User: Which surface of the target does this 89-residue minibinder cover? The target is a YokE-like PH domain-containing protein from a Candidatus Bathyarchaeota archaeon.

Target: MEENEMKETLQEIYIIAKDKNLKIRFFFKGVRYILCINGLIRARDKNFNIVPWSLAFGSKTPYSVLQTISIEKIEVENKDGDIMIFEKLDELISWLKKIRYEK

Starting binder: MPRRRITPEERRELRQAARALREGRASLREVRRRLRRVLRRVAREVSSEEQREAAAEIAAFLADAPGGGEDLPFQRRGLIELIEELADA

Predicted starting complex, target first:
């Protein structure tokens, strides 16, 4: 996915997640850190402790992280604590676009 | 045991910083400086776990924003809203 397309995709994910009160967690293959979207884009470790972004991902932007590191899974938690799991970014995007129009 | 509510002074400082961001009168660096003590104290001393976590998340973002924060203007709005929510909690 091109950098500009990934920037637009991430912005759309962020906007929908905020509107629908969703927490999103990206887990990466072979990486001990998680990219989290919960009001802000943040890094956490696998115990969900907040870690400095530069420790987790260096100088990479969030869209560069999503472009260059293979996704292991994506968790989406709604306001009630229900968790959905996606394996691919495209699956997440399709689902988010669908729920965007439901309420 | 330091369990308390956010004080009126802390609320005012949070609101002033959020307003400065919204009006473009302060950089993230300046807001970090203004709010560092308030956010640290709220994160450690306030009885509400939700408010403690919000303060910690805002502080960590201000200290080390992804990519310097410059490429994600929609996060600036999200940051402002989180600061305002904390101030009004």
């Amino acid at each position: 996915m091109e950098e500009n397309e990934m920037k637009e995709t991430l912005q759309e994910i962020y906007i929908i997640a905020k509107d629908k009160n969703l927490k999103i967690r990206f887990f990466f293959k072979g990486v001990r850190y998680i990219l989290c979207i919960n009001g802000l884009i943040r890094a956490r470790d696998k115990n969900f402790n907040i870690v400095p972004w530069s420790l987790a991902f260096g100088s990479k932007t969030p869209y560069s992280v999503l472009q260059t590191i293979s996704i292991e899974k994506i968790e989406v938690e709604n306001k009630d604590g229900d968790i959905m799991i996606f394996e691919k970014l495209d699956e997440l995007i399709s689902w988010l676009k669908k729920i965007r129009y439901e309420k | 045991m330091p369990r308390r509510r956010i004080t009126p002074e802390e609320r005012r400082e949070l609101r002033q910083a959020a307003r400065a961001l919204r009006e473009g009168r302060a950089s993230l660096r300046e807001v970090r400086r203004r709010l560092r003590r308030v956010l640290r104290r709220v994160a450690r001393e306030v009885s509400s776990e939700e408010q403690r976590e919000a303060a910690a998340e805002i502080a960590a973002f201000l200290a080390d924003a992804p990519g310097g924060g410059e490429d994600l203007p929609f996060q600036r709005r999200g940051l402002i809203e989180l600061i305002e929510e904390l101030a009004d909690a």

Reply: It covers a hydrophobic patch formed by the target's Leu40, Ile41, Trp53 and Pro62, along with Tyr14, Tyr63 and the basic Lys18, Arg42 and Arg44. Every structure and binding outcome here is computed rather than measured.

User: The binder's loop residue Pro66 rests against target Ile41, Trp53 and Pro62. Does Pro66Gln make the binder stickier?

Reply: No, it is predicted to be about equally sticky. Glutamine only grazes target Trp53 and Ser54, and binder Asp64 loses a hydrogen bond to Ser54. Binder Phe74 gains contact with target Leu10, which may compensate. The starting design remains the baseline.

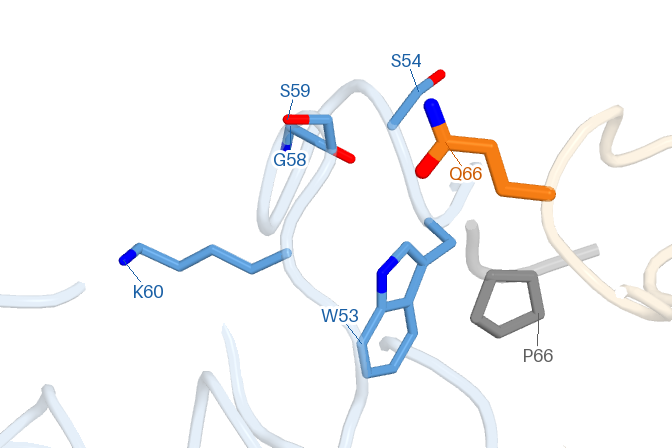
Pro66Gln, with the old binder overlaid on the new pose, the old side chain gray, the new one orange, and target residues including Trp53 and Ser54 blue. Throughout, dashed lines are the polar contacts of just the one model drawn; some don't hold up in repeat predictions, and the text doesn't count them.

User: Binder Phe61, in helix 3, touches target Leu40. Does the Phe61Ala mutant gain or lose affinity?

Reply: Neither; predicted affinity is conserved, and the baseline stays. Alanine hardly reaches Leu40, and binder Glu53 loses its salt bridge to target Arg44. New backbone hydrogen bonds to target Arg42 and Lys60 may offset this.

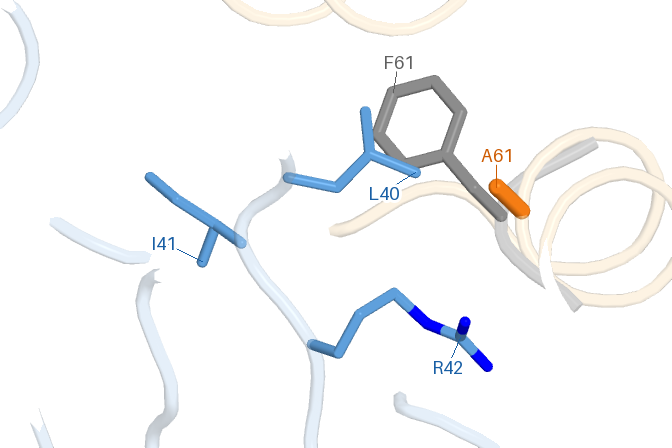
Phe61Ala beside target Leu40, Ile41 and Arg42.

User: Gly69, in the binder's loop, has no lasting target contact. Is Gly69Tyr an upgrade?

Reply: Yes, a large predicted upgrade, and it becomes the baseline. Tyrosine makes no lasting contact either, and contacts elsewhere are both gained and lost, so they don't explain the result. Replacing flexible glycine might restrict the loop's shape.

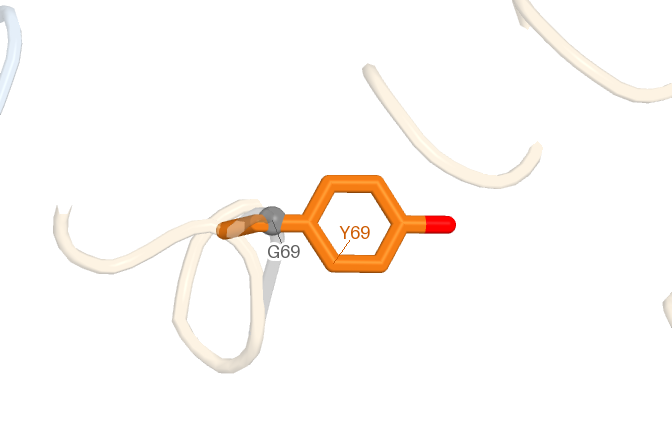
Gly69Tyr, with no target residue near enough to draw.

User: Binder Leu82, in helix 4, lies against target Gly39 and Leu40. Does Leu82Glu make it bind better?

Reply: Yes, predicted binding goes up, and the substitution is kept. Glutamate retains both contacts and adds a salt bridge to target Lys18, a likely source of the gain. Among other shifts, binder Gly67 gains a backbone hydrogen bond with target Lys60, while binder Gln75 loses its hydrogen bond to target Ile41.

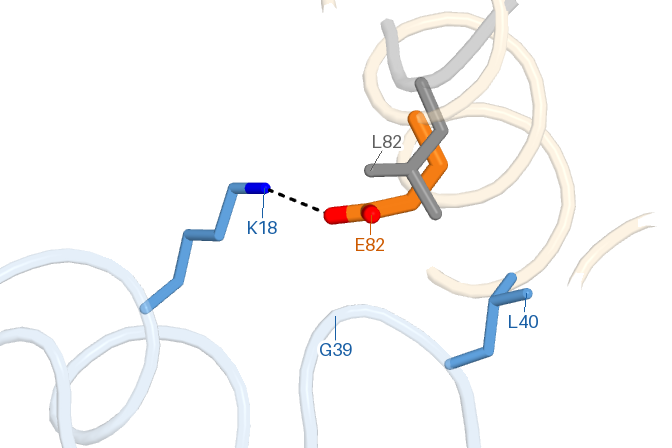
Leu82Glu with target Lys18, Gly39 and Leu40.

User: Binder Gln75, in helix 4, still touches target Ile41. Is binding preserved, improved or reduced following Gln75Glu?

Reply: Reduced in the prediction, so glutamine stays. Glutamate also touches Ile41, but a charge is probably harder to accommodate beside that hydrophobic side chain than a neutral amide.

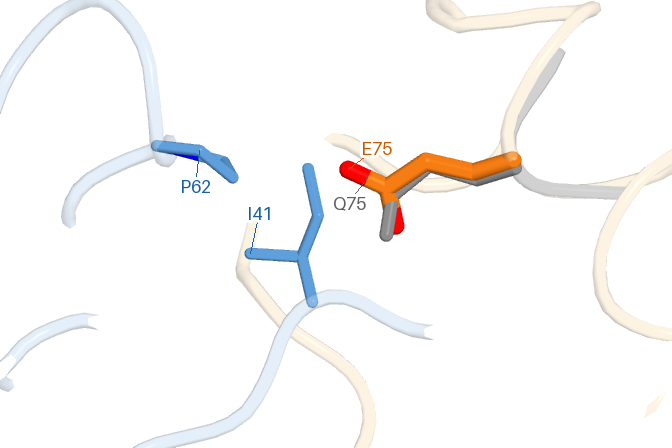
Gln75Glu near target Ile41 and Pro62.

User: The binder's loop residue Leu72 contacts target Pro62 and Tyr63. Does Leu72Gln make the binder stickier?

Reply: Yes, stickier as modelled, and this mutant is the new baseline. Glutamine keeps only the Tyr63 contact, so the contacts don't account for the gain. A polar side chain may suit this spot better.

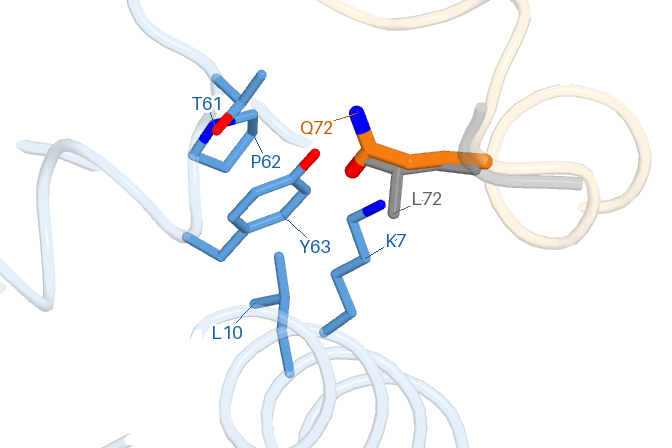
Leu72Gln among target Lys7, Leu10, Pro62 and Tyr63.

User: Binder Pro66 still sits against target Ile41, Trp53 and Pro62. Does Pro66Ala gain or lose affinity against this baseline?

Reply: It loses a great deal of predicted affinity. Alanine has no stable contact, and the bond between binder Gly67 and target Lys60 disappears. Since glutamine is tolerated in the starting design, the loop may depend more on proline in this baseline.

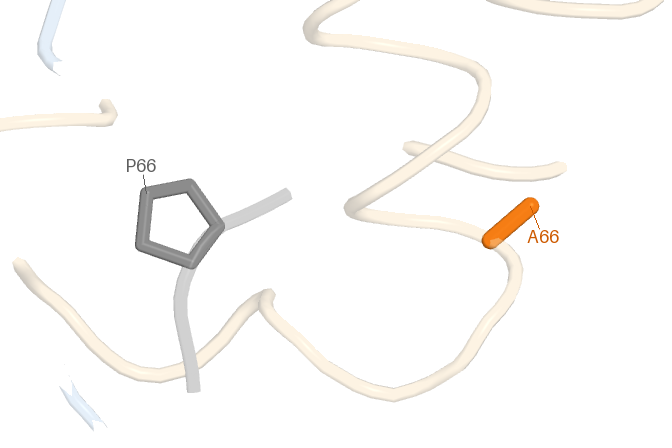
Pro66Ala, with the old binder overlaid on the new pose and no target residue near enough to draw.

User: Binder Gly67, in the loop, bonds backbone to backbone with target Lys60. Is Gly67Thr an upgrade?

Reply: No, a predicted downgrade. Threonine touches target Ser59, Lys60 and Thr61 but loses the hydrogen bond. Glycine probably allows a backbone geometry that branched threonine resists.

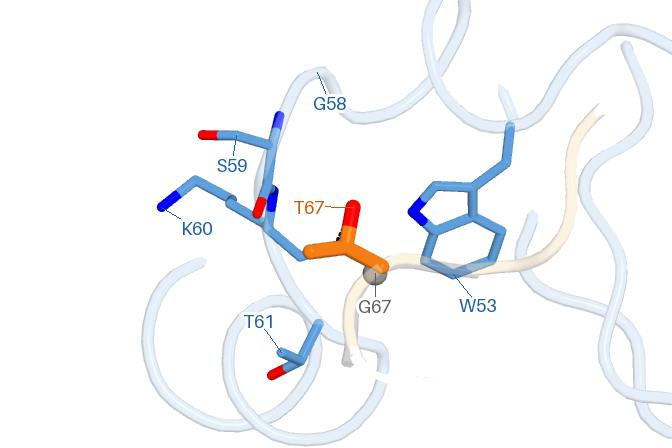
Gly67Thr alongside target Ser59, Lys60 and Thr61.

User: Binder Phe61 still leans on target Leu40. Does Phe61Leu make it bind better?

Reply: No, it is predicted to bind far worse. Leucine still reaches Leu40, but binder Pro66 loses contact with target Ile41. The ring may help position the loop in this baseline, although the starting design tolerates alanine here.

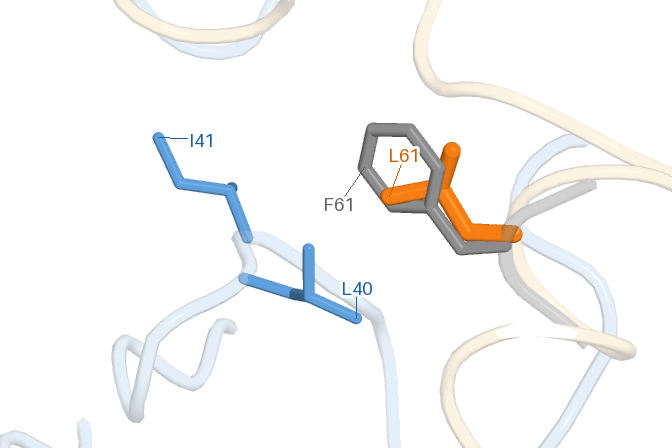
Phe61Leu next to target Leu40 and Ile41.

User: Binder Leu79, in helix 4, also meets target Leu40. Is binding preserved, improved or reduced following Leu79Gly?

Reply: Greatly reduced, by prediction. Glycine scarcely reaches Leu40, and the loop's bond to target Lys60 is lost. The substitution likely removes hydrophobic cover and loosens the helix.

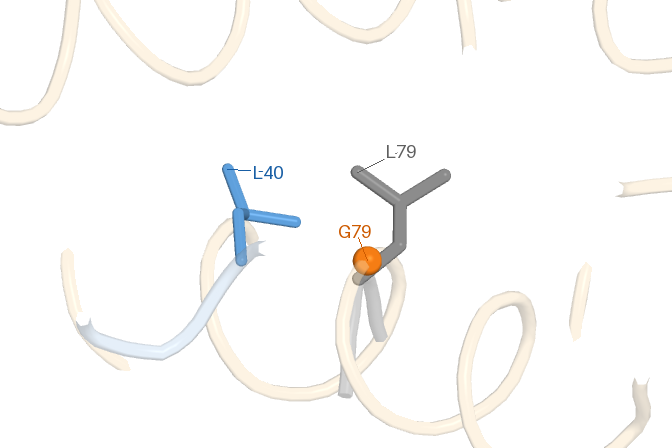
Leu79Gly opposite target Leu40.

User: Binder Glu57, in helix 3, forms salt bridges with target Arg42 and Arg44. Does Glu57Ala make the binder stickier?

Reply: No, it is expected to be far less sticky. Alanine only brushes target Arg42 and Ile50, and the binder sits differently. Those salt bridges probably help fix its orientation.

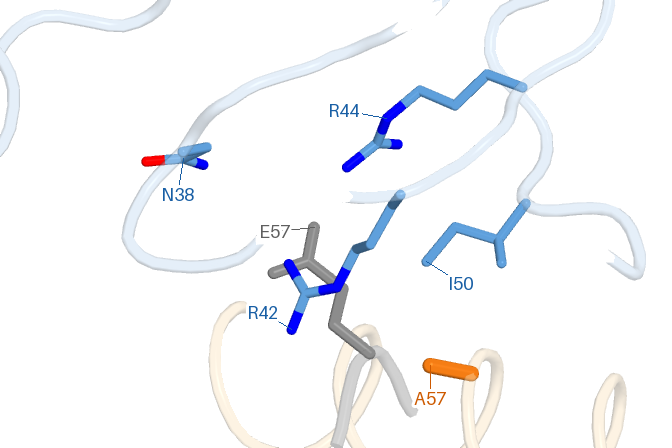
Glu57Ala with target Asn38, Arg42, Arg44 and Ile50.

User: Binder Arg36, in helix 2, makes no consistent target contact. Does Arg36Ala gain or lose affinity?

Reply: Neither; computed affinity is conserved, and the baseline is unchanged. Alanine doesn't engage the target either, as expected for a position outside the interface.

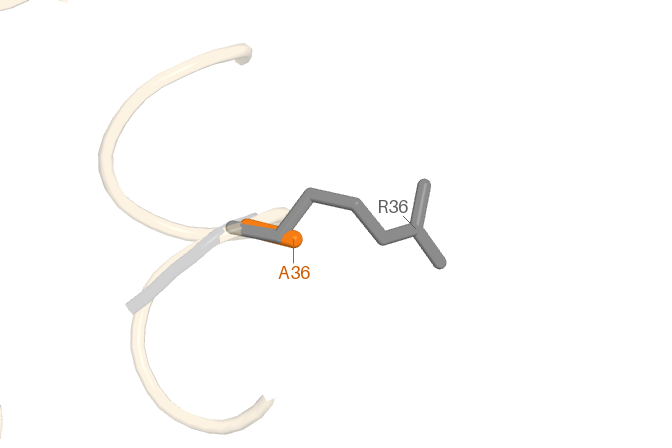
Arg36Ala, with no target residue within drawing distance.

User: The binder's loop residue Gln72 touches target Tyr63. Is Gln72Glu an upgrade?

Reply: No, it is modelled as a downgrade. Glutamate keeps the Tyr63 contact and has nearly the same shape, which suggests that the negative charge is the drawback.

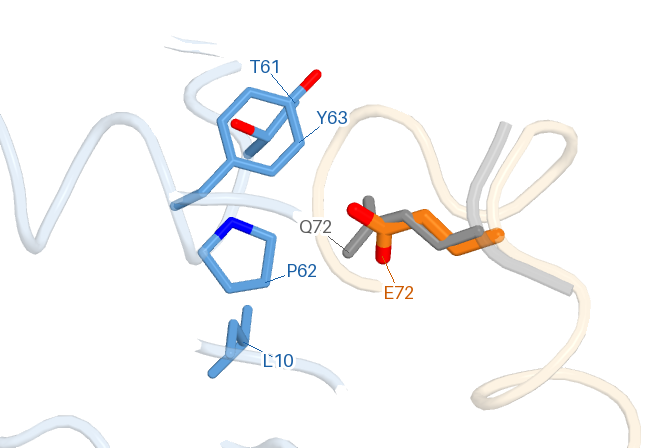
Gln72Glu near target Leu10, Thr61, Pro62 and Tyr63.

User: Binder Asp64, in the loop, contacts target Pro52, Trp53 and Ser54, hydrogen bonding to the backbone of the last two and to the Ser54 side chain. Does Asp64Ser improve binding?

Reply: No, predicted binding stays about the same, so aspartate remains. Serine packs only against Pro52 but preserves the hydrogen bonds, which seem to matter more than the charge.

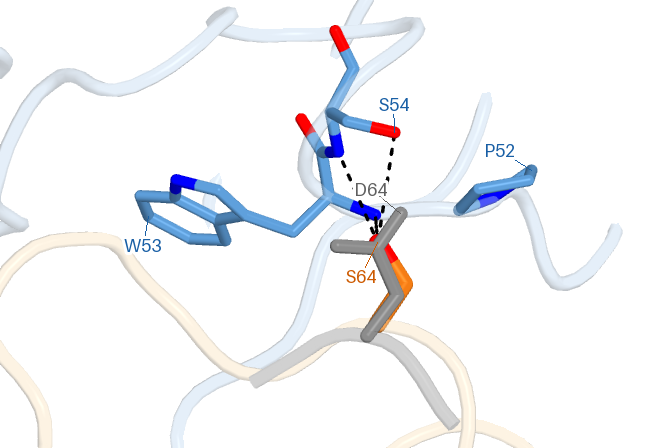
Asp64Ser beside target Pro52, Trp53 and Ser54.

User: With binder Pro66 nestled against target Ile41, Trp53 and Pro62, is binding preserved, improved or reduced following Pro66Tyr?

Reply: Predicted binding is sharply reduced. Tyrosine merely skims target Gly58 and Ser59. Hydrogen bonds to target Ser54 and Lys60 go, as does binder Glu53's salt bridge. The bulky ring probably cannot fit where proline sits.

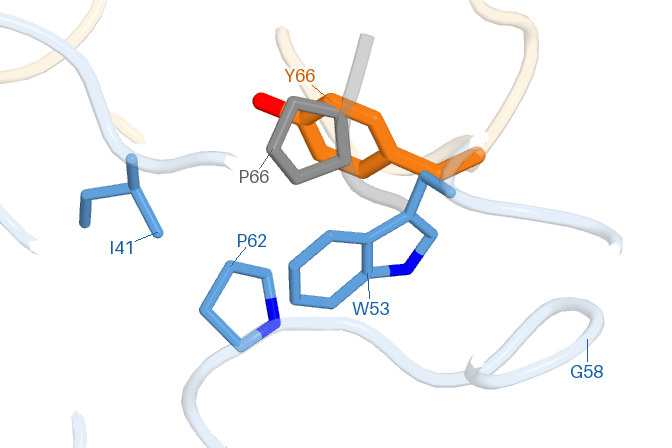
Pro66Tyr with target Ile41, Trp53, Gly58 and Pro62.

User: Binder Leu79 rests on target Leu40. Does Leu79Glu make the binder stickier?

Reply: No, far less sticky in the prediction. The binder cannot be placed reliably, so its new contacts are unknown. As with glycine, losing a hydrophobic partner for Leu40 is a plausible cause.

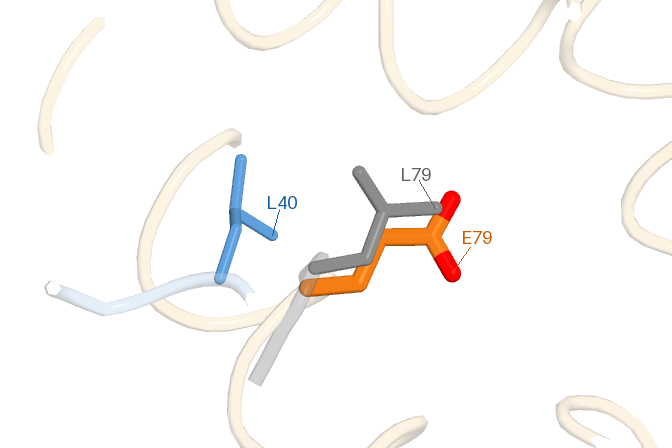
Leu79Glu and target Leu40.

User: Binder Glu57 pairs with target Arg42 and Arg44. Does Glu57His gain or lose affinity?

Reply: It loses much of its predicted affinity. Histidine touches target Leu40 and Arg42 and makes a backbone hydrogen bond to Arg42, but forms neither salt bridge. Together with the alanine mutant, this points to a need for negative charge.

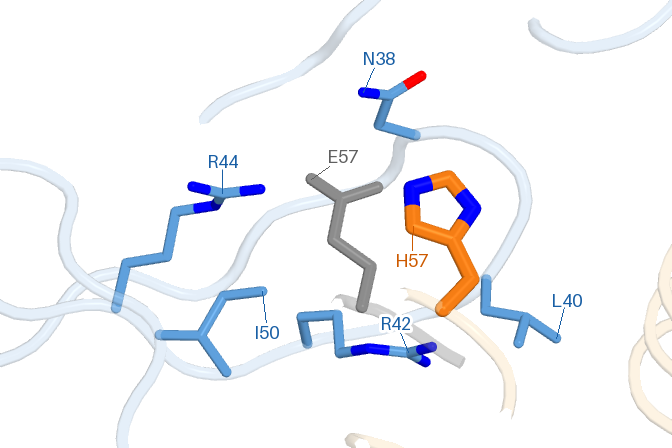
Glu57His among target Leu40, Arg42 and Arg44.

User: Binder Phe61 contacts target Leu40 in the baseline. Is Phe61Met an upgrade?

Reply: No, a large predicted downgrade. The modelled placement is too uncertain to read contacts from. Like leucine, methionine may be a poor replacement for the ring's shape in this baseline.

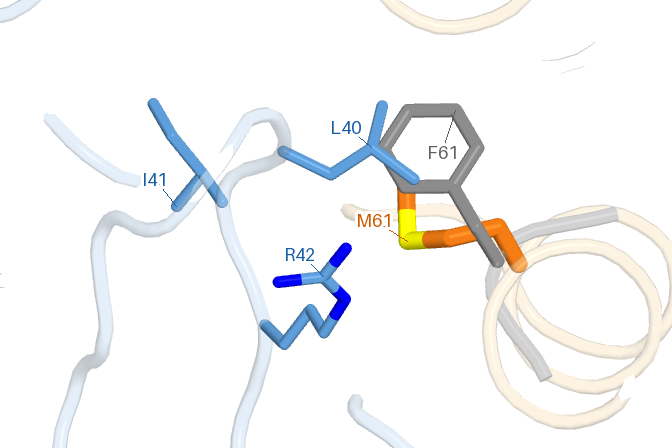
Phe61Met with target Leu40, Ile41 and Arg42.

User: Which design comes out best overall?

Reply: The one carrying Gly69Tyr, Leu72Gln and Leu82Glu. It is predicted to bind far better than the start, with a confidently modelled interface.

Final binder: MPRRRITPEERRELRQAARALREGRASLREVRRRLRRVLRRVAREVSSEEQREAAAEIAAFLADAPGGYEDQPFQRRGLIEEIEELADA

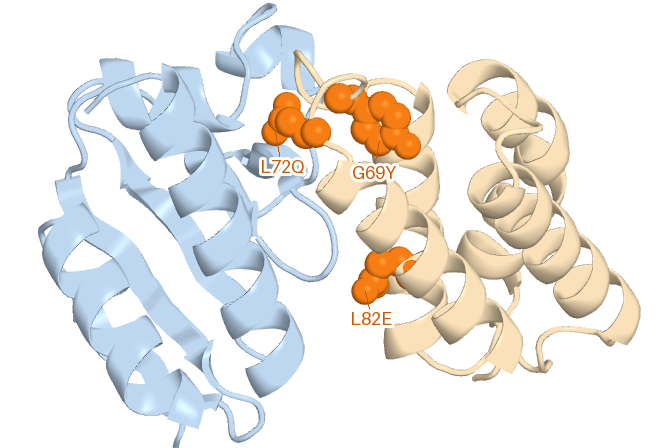
The final complex, with the target pale blue, the binder pale orange, and the Gly69Tyr, Leu72Gln and Leu82Glu side chains as orange spheres.

User: What does this target want from a binder?

Reply: The predictions favor acidic side chains where they meet the target's basic ones. Binder Glu57 pairs with target Arg42 and Arg44, and binder Glu82 with target Lys18. The binder's Glu53 and Glu81 add salt bridges and its Phe74 adds packing, though no mutant tests these three.

They also favor binder Phe61 and Leu79 over target Leu40. In the binder's loop, they favor Pro66 against the hydrophobic patch, Gly67 for its backbone bond, and a small hydrogen-bonding residue at 64. Tyrosine is strongly preferred to glycine at 69, despite lacking a steady contact.

They favor neutral glutamine at binder positions 72 and 75, and argue against glutamate there or at 79, glycine at 79, and removing the charge at 57. Replacing Phe61 or Pro66 also looks risky: each tolerates a substitution in the starting design, yet every replacement tried in the improved one is predicted to bind far worse.